The chemical problem at this site is that a binder has to satisfy two kinds of surface at once. The target, a STAS/SEC14 domain-containing protein from Chryseobacterium, presents an acidic loop beside a helix bearing aromatic and aliphatic side chains. Polar groups need partners to replace the water they lose, while nonpolar ones need a close fit.

Target sequence: MITILNDAPENVAAFNATGEINREDFDNLVIPHVRNKVEKFDELNYLLYLDTDFTNTDVKSWLKSSLSEINNISHYNRAAIVSNDNEIQKFTDIPGFSNFKFFPKDNVYNALYWCNNGNEPEYKE

Starting nanobody (VHH): QLQLVESGGGLVQAGGSMRLSCAASRNVRHSIMGWHRQAPGKQRELVAKILAIFTDYADSVKGRFTISRDNTKNTVYLQMNSLKVEDTAVYYCAADVFSDGPVYWGQGTQVTVSS

Folding the sequences together gives this model.
């Protein structure tokens, strides 16, 4: 299930993914929300928080496909994938995807900050 | 700009409970909101923070303190249960509004826990 993180920074299209990821949530929630953010801000800053561990190879295929579809709406300015899954964090072979970063779950605040403005906070805990 | 005003502090016996409030002068729903504290002679430390669905706590307060917010009131709360003498400090509300640069701070409210 994918849900919108409405309280994320205004210029960030941010999502939480839990349990099974399905095409209906992507088509009905993610895509319209991304289009709205691009229309409002004339740029795409994307964040996906993977709230559960996705240990099968289908998650990698889904990430490649979904990022490609989003990039067809608008070339993203910054994209962040937040996950503790080591296979996702090592995933570097997505062709044509520049300006994306992987963050561990305990760095979600840094991921949101970077998506918003391209920086990391001056003070970290 | 953004003003933060803390309230709800005071004197409480150990084992007791207290709720702090932080009223923001404008909408802060898209901000990282947090509570920090500074005990006498100590550095200011993070107690709790909240953004969207994400909450985080200092190890010393986990299970005892809960951060929450009411976006309709532009207010952030810190519910403090099972209070200890070591929780005695000035408690500050903080807001990181991202694009506006550094963190905004309230004036602080004193919490004193007596044995």
């Amino acid at each position: 299930m994918i849900t919108i993180l409405n309280d994320a920074p205004e210029n960030v299209a941010a999502f939480n993914a839990t349990g099974e990821i399905n095409r209906e949530d992507f088509d009905n929630l993610v895509i319209p929300h991304v289009r709205n953010k691009v229309e409002k801000f004339d740029e795409l800053n994307y964040l996906l928080y993977l709230d559960t561990d996705f240990t099968n190879t289908d998650v990698k295929s889904w990430l490649k496909s979904s990022l490609s579809e989003i990039n067809n709406i608008s070339h993203y300015n910054r994209a962040a994938i937040v996950s503790n899954d080591n296979e996702i964090q090592k995933f570097t072979d997505i062709p044509g995807f520049s300006n994306f970063k992987f963050f561990p779950k305990d760095n979600v605040y840094n991921a949101l900050y970077w998506c918003n403005n391209g920086n990391e906070p001056e003070y970290k805990e | 700009q953004l003003q933060l005003v803390e309230s709800g502090g005071g004197l409480v016996q150990a084992g007791g409970s207290m709720r702090l409030s932080c009223a923001a002068s404008r909408n802060v729903r898209h901000s990282i909101m947090g509570w920090h504290r500074q005990a006498p002679g100590k550095q200011r430390e993070l107690v709790a923070k909240i953004l969207a669905i994400f909450t985080d706590y200092a190890d010393s307060v986990k299970g005892r303190f809960t951060i929450s917010r009411d976006n309709t009131k532009n207010t952030v709360y810190l519910q403090m249960n099972s209070l200890k003498v070591e929780d005695t400090a000035v408690y500050y509300c903080a807001a990181d509004v991202f694009s506006d640069g550094p963190v905004y701070w309230g004036q602080g409210t004193q919490v004193t826990v007596s044995s």

Every structure and every effect on binding described here was predicted by computation, not measured. Residues are numbered sequentially along each chain, not by an antibody scheme. All mutations were in the binder, and each mutant was built on and compared with the working design, the best one up to that point.

## Mutant 1: A52S

Binder A52, in CDR2, rested against D7 in the target's acidic loop. Changing it to serine left predicted affinity about the same, and the mutation was not kept. Serine still touched D7, while binder H30 gained contact with that residue and binder L51 gained a backbone hydrogen bond to target Y109, all without a clear benefit.

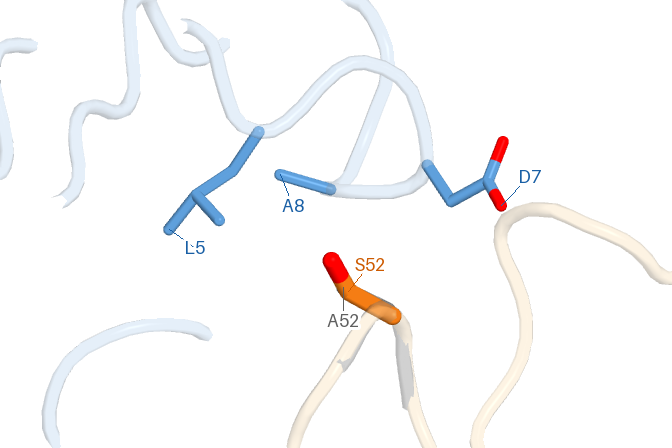
A52S is shown with the old side chain in gray, the new one in orange, and target L5, D7 and A8 in blue. The close-ups each come from a single predicted structure, whose polar contacts are dashed; the text follows the consensus of the predictions, so the two can differ.

## Mutant 2: A52F

The same alanine beside target D7 became phenylalanine. The calculation strongly disfavored this mutant. It could not place the binder with confidence, possibly because there was no room for a ring so close to the loop.

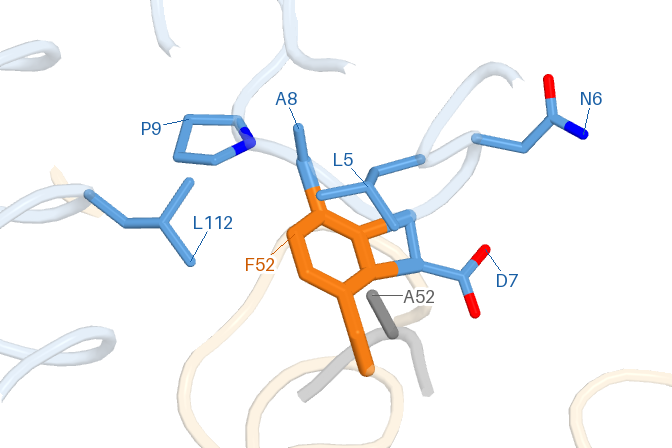
A52F is shown with target L5 through P9 and L112.

## Mutant 3: A52S and T55I

Serine again replaced the alanine against target D7, and binder T55, which only grazed target Y109, became isoleucine. Computed binding went up, and this became the working design.

Both new side chains made much the same contacts as the old ones. Elsewhere, binder K49 reached target Y123, binder L51 formed a backbone hydrogen bond to target Y109, and binder D100 hydrogen-bonded to target N119. Since A52S alone had been neutral, the gain probably depended on T55I, by itself or together with the serine.

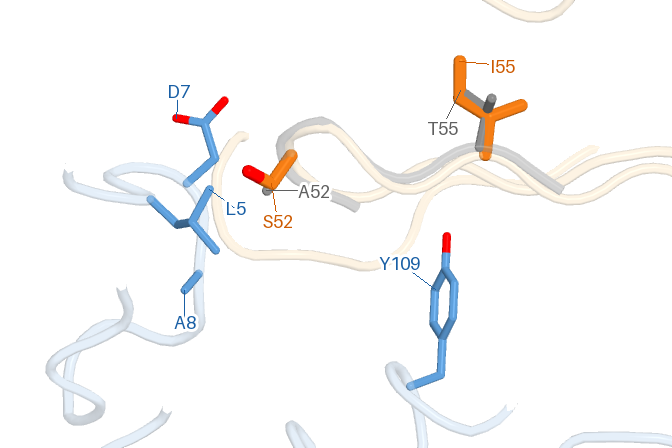
A52S and T55I are shown with target L5, D7, A8 and Y109.

## Mutant 4: S99N and P102K

Neither S99 nor P102, both in the binder's CDR3, had a consistent partner on the target. With asparagine and lysine in their places, the modelled interaction was essentially unchanged, so the working design stood. N99 hydrogen-bonded to target N116, K102 found no lasting contact, and the bond from binder D100 to target N119 disappeared. The gain and loss may have cancelled.

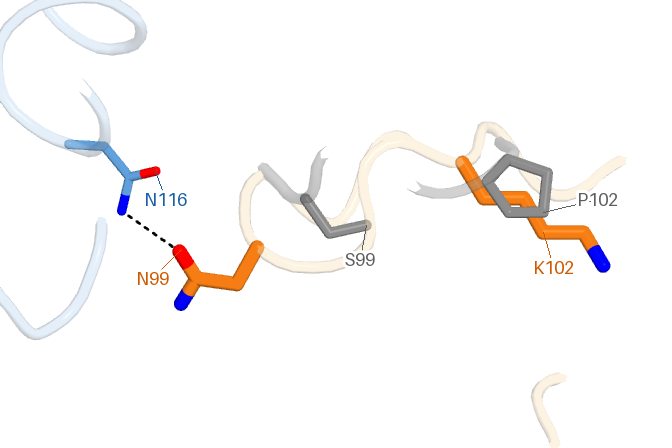
S99N and P102K are shown with target N116.

## Mutant 5: L51G and G101L

Binder L51 lay against target Y109 and made a backbone hydrogen bond to it, whereas G101 in CDR3 had no regular contact. Exchanging their residue types made predicted affinity much lower. No reliable complex emerged. Losing the leucine's packing was a plausible cause, but this pair alone could not separate the two mutations.

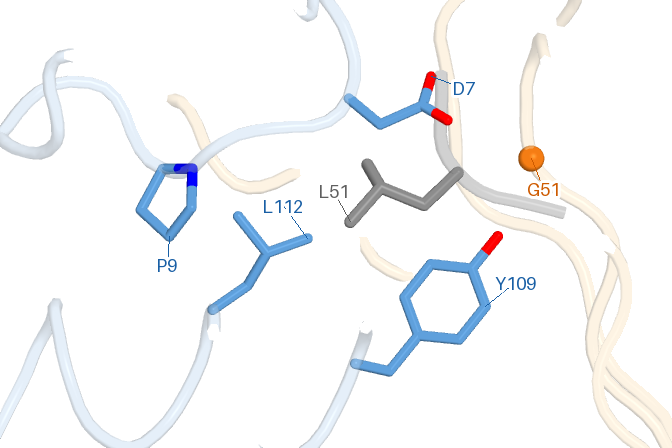
L51G is shown with target D7, P9, Y109 and L112.

## Mutant 6: S52K

Lysine replaced binder S52, which sat against the acidic target residue D7. Computed binding fell sharply, and the binding arrangement became uncertain. Opposite charges attract, but the side chain has to fit before it can form a salt bridge. As with phenylalanine, size was the likely problem.

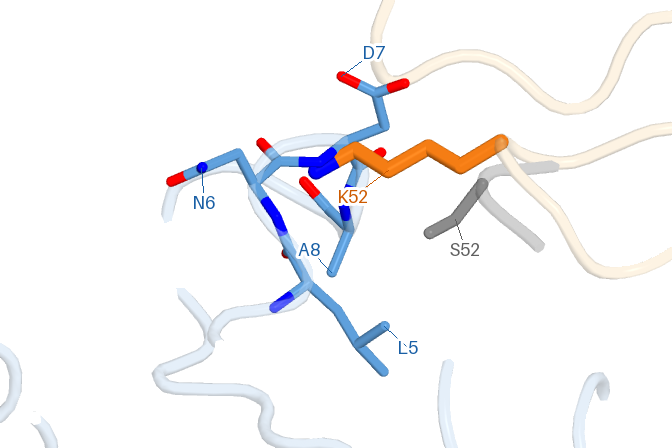
S52K is overlaid on the earlier design's pose, beside target L5, N6, D7 and A8.

## Mutant 7: K49Y

Binder K49 in CDR2, then touching target Y109 and Y123, became tyrosine. The modelled interaction got much weaker, with no dependable structure to inspect. A flexible lysine can lay its methylene groups along an aromatic ring, and a rigid tyrosine may have been unable to follow the same path.

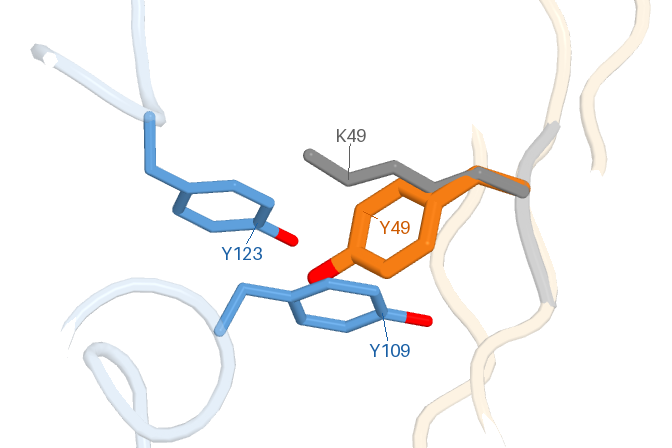
K49Y is superimposed on the earlier design's pose, with target Y109 and Y123.

## Mutant 8: L51G

This time the binder leucine against target Y109 became glycine with no accompanying mutation. It was heavily disfavored by the calculation, which again failed to settle on a complex. L51G was therefore enough to account for the result of mutant 5. Glycine probably both removed nonpolar packing and loosened a backbone involved in hydrogen bonding.

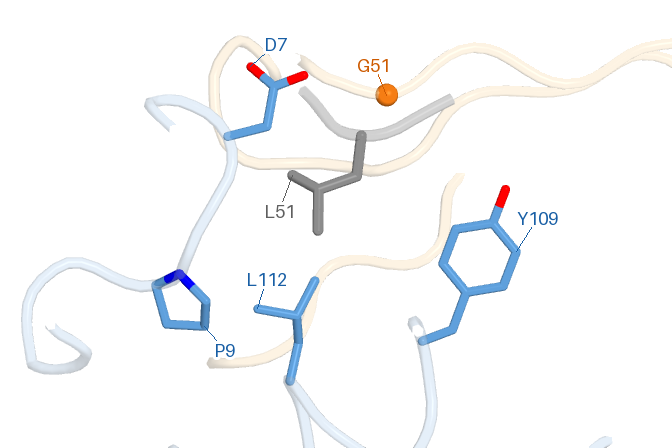
The single mutation L51G is shown among target D7, P9, Y109 and L112.

## Mutant 9: I32P

Proline replaced I32 in the binder's CDR1, which contacted Y109 and Y113 on the target helix. Predicted affinity was lower. Proline kept only Y109, and the binder shifted. Binder R29 and H30 gained contacts with the acidic loop, but binder K49, F54 and F98 lost target Y123, L112 and P9, respectively. Proline's shorter reach and constrained backbone may have unsettled the fit along the helix.

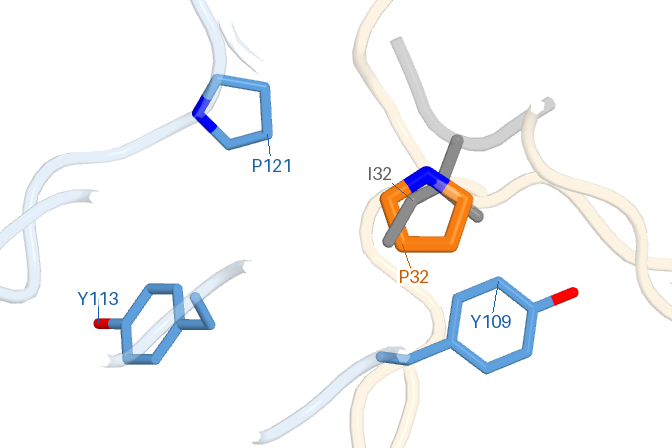
I32P is shown with target Y109, Y113 and P121.

## Mutant 10: D56Y

Binder D56 in CDR2 made no persistent contact with the target. With tyrosine there, the modelled interaction got stronger, and the mutation joined the working design. The contacts did not explain why: Y56 also lacked a steady partner, and binder K49 lost its contact with target Y123. Removing a negative charge when facing an acidic target may have helped.

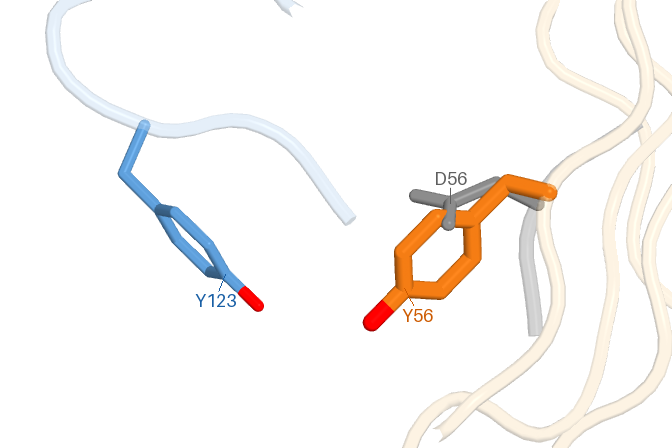
D56Y is shown with target Y123.

## Mutant 11: L51I

Binder L51, still packed and backbone-bonded to target Y109, became its isomer isoleucine. Computed binding rose by a large margin, making this the new working design.

I51 kept those interactions and also reached target P9, spanning helix and loop. Hydrogen bonds appeared from binder H30 to the backbone of target N6 and from binder S99 to target N116, as did a backbone bond between binder K49 and target Y109, although H30 stopped packing against target D7. Branching nearer the backbone probably filled the space better and may have steadied CDR2.

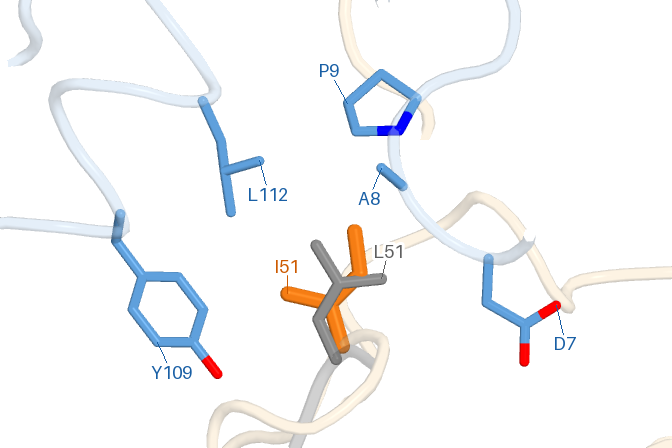
L51I is shown with target D7, A8, P9, Y109 and L112.

## Mutant 12: H30F

Binder H30 in CDR1 hydrogen-bonded to the target backbone at N6 and A8 and leaned on E10. Predicted affinity was far lower with phenylalanine, and no trustworthy placement was found. A phenyl ring lacks histidine's nitrogens, so it probably covered polar groups on the loop without offering them partners.

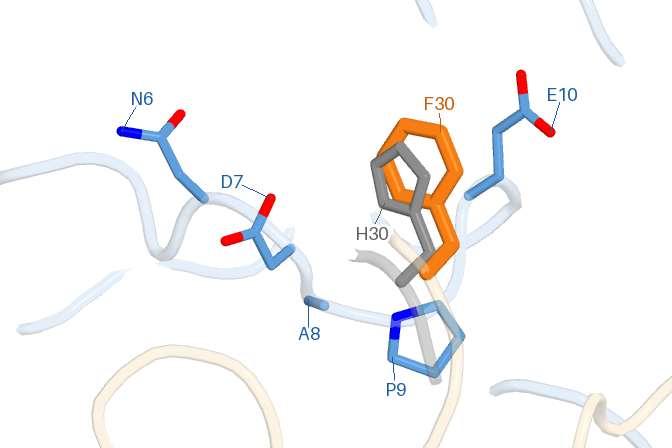
H30F is shown beside the target loop from N6 to E10.

## Mutant 13: R29Y and S52I

Binder R29 formed a salt bridge with target D7, and binder S52 touched the same residue. Replacing them with tyrosine and isoleucine weakened the modelled interaction greatly and left its geometry unresolved. The lost charge at 29, crowding at 52, or both could have been responsible.

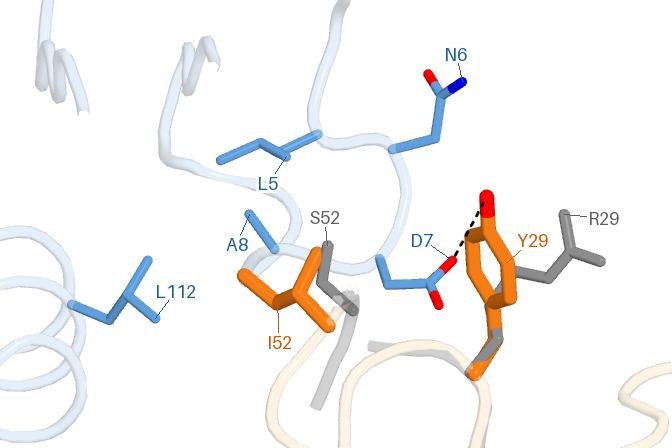
R29Y and S52I are shown with target L5 through A8 and L112.

## Mutant 14: R29K

Lysine took the place of the binder arginine paired with target D7. Computed binding hardly moved, and the working design kept arginine. K29 preserved the salt bridge and also touched target N6, while binder I51 lost contact with target P9. Either positive side chain seemed able to serve here.

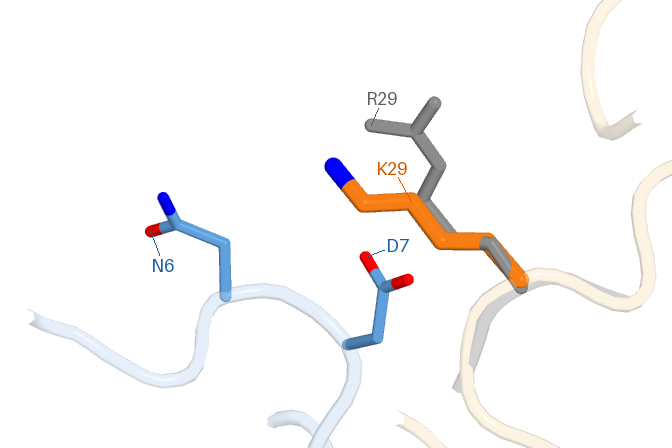
R29K is shown with target N6 and D7.

## Mutant 15: H30R

Binder H30, bonded to the target loop's backbone and resting on E10, became arginine. The calculation disfavored this by a wide margin.

Arginine kept the backbone hydrogen bonds, touched target D7 and formed a salt bridge with target E10, but it also came near the positive target K37. Meanwhile, binder I51 gained target L112 but lost P9 and its backbone bond to Y109. Repulsion and a disturbed CDR2 may have outweighed the new salt bridge.

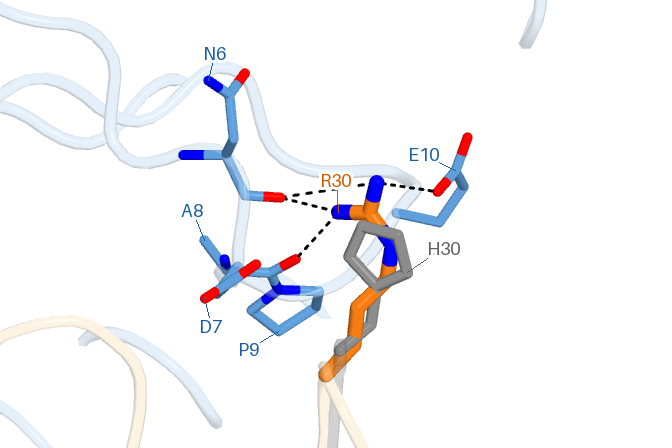
H30R is shown with target N6, D7, A8, P9 and E10.

## Mutant 16: F54Y

Binder F54 in CDR2 nestled among target L5, Y49, V108, Y109 and L112, with a backbone hydrogen bond to Y109. Adding a hydroxyl to make tyrosine sent computed binding steeply down. No convincing complex remained. In this largely nonpolar pocket, the hydroxyl probably either clashed or was buried without a partner.

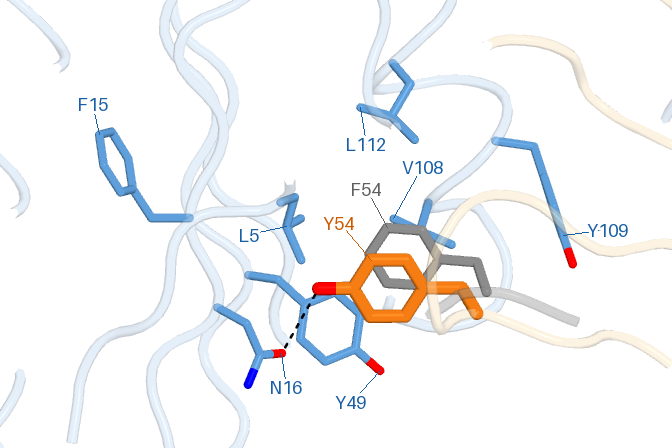
F54Y is shown with target residues including L5, Y49, V108, Y109 and L112.

## Mutant 17: K49E

Glutamate reversed the charge of binder K49, which lay along target Y109 and shared a backbone hydrogen bond with it. Predicted affinity was much lower, and the binder had no well-defined position. Repulsion from target E125 was possible, but neutral tyrosine had also fared badly, suggesting that lysine's length, flexibility or positive charge mattered in itself.

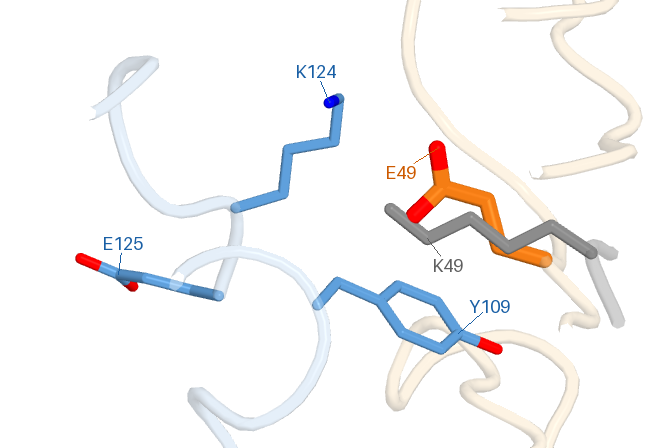
K49E is shown with target Y109, K124 and E125.

## The resulting design

The best design overall was mutant 11, carrying L51I, A52S, T55I and D56Y, all in CDR2. Its predicted affinity was much higher than that of the starting nanobody, and its interface was modelled with confidence.

Final sequence: QLQLVESGGGLVQAGGSMRLSCAASRNVRHSIMGWHRQAPGKQRELVAKIISIFIYYADSVKGRFTISRDNTKNTVYLQMNSLKVEDTAVYYCAADVFSDGPVYWGQGTQVTVSS

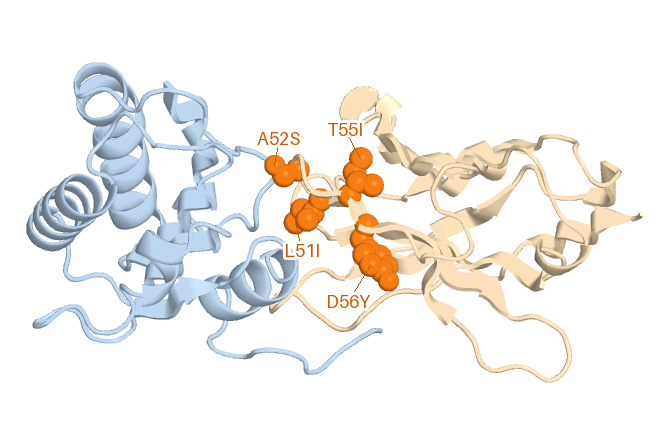
The whole final complex is shown with the target in pale blue, the binder in pale orange, and side chains that differ from the start as orange spheres.

## What this target wants from a binder

Around target Y109, the predictions favor closely fitted nonpolar side chains: isoleucine at binder position 51 to reach target P9, phenylalanine at 54 in the neighboring pocket, and isoleucine at 32 against the helix. They also favor keeping lysine at 49. Binder I55 and Y56 belong to the favored combination, though direct contacts do not account for their benefit. In CDR3, binder D96, F98 and S99 cover the region around target Y113 and N116, but 96 and 98 were never varied.

Along the acidic loop, the predictions favor arginine or lysine at binder position 29 to pair with target D7, histidine at 30 to bond with the target backbone, and a small residue such as serine or alanine at 52.

They argue against bulk at binder position 52, glycine at 51, proline at 32, a ring hydroxyl at 54, tyrosine or glutamate at 49, and phenylalanine or arginine at 30. Extra positive charge beside the acidic loop was disfavored at both 30 and 52, so a nearby carboxylate is not reason enough to add it.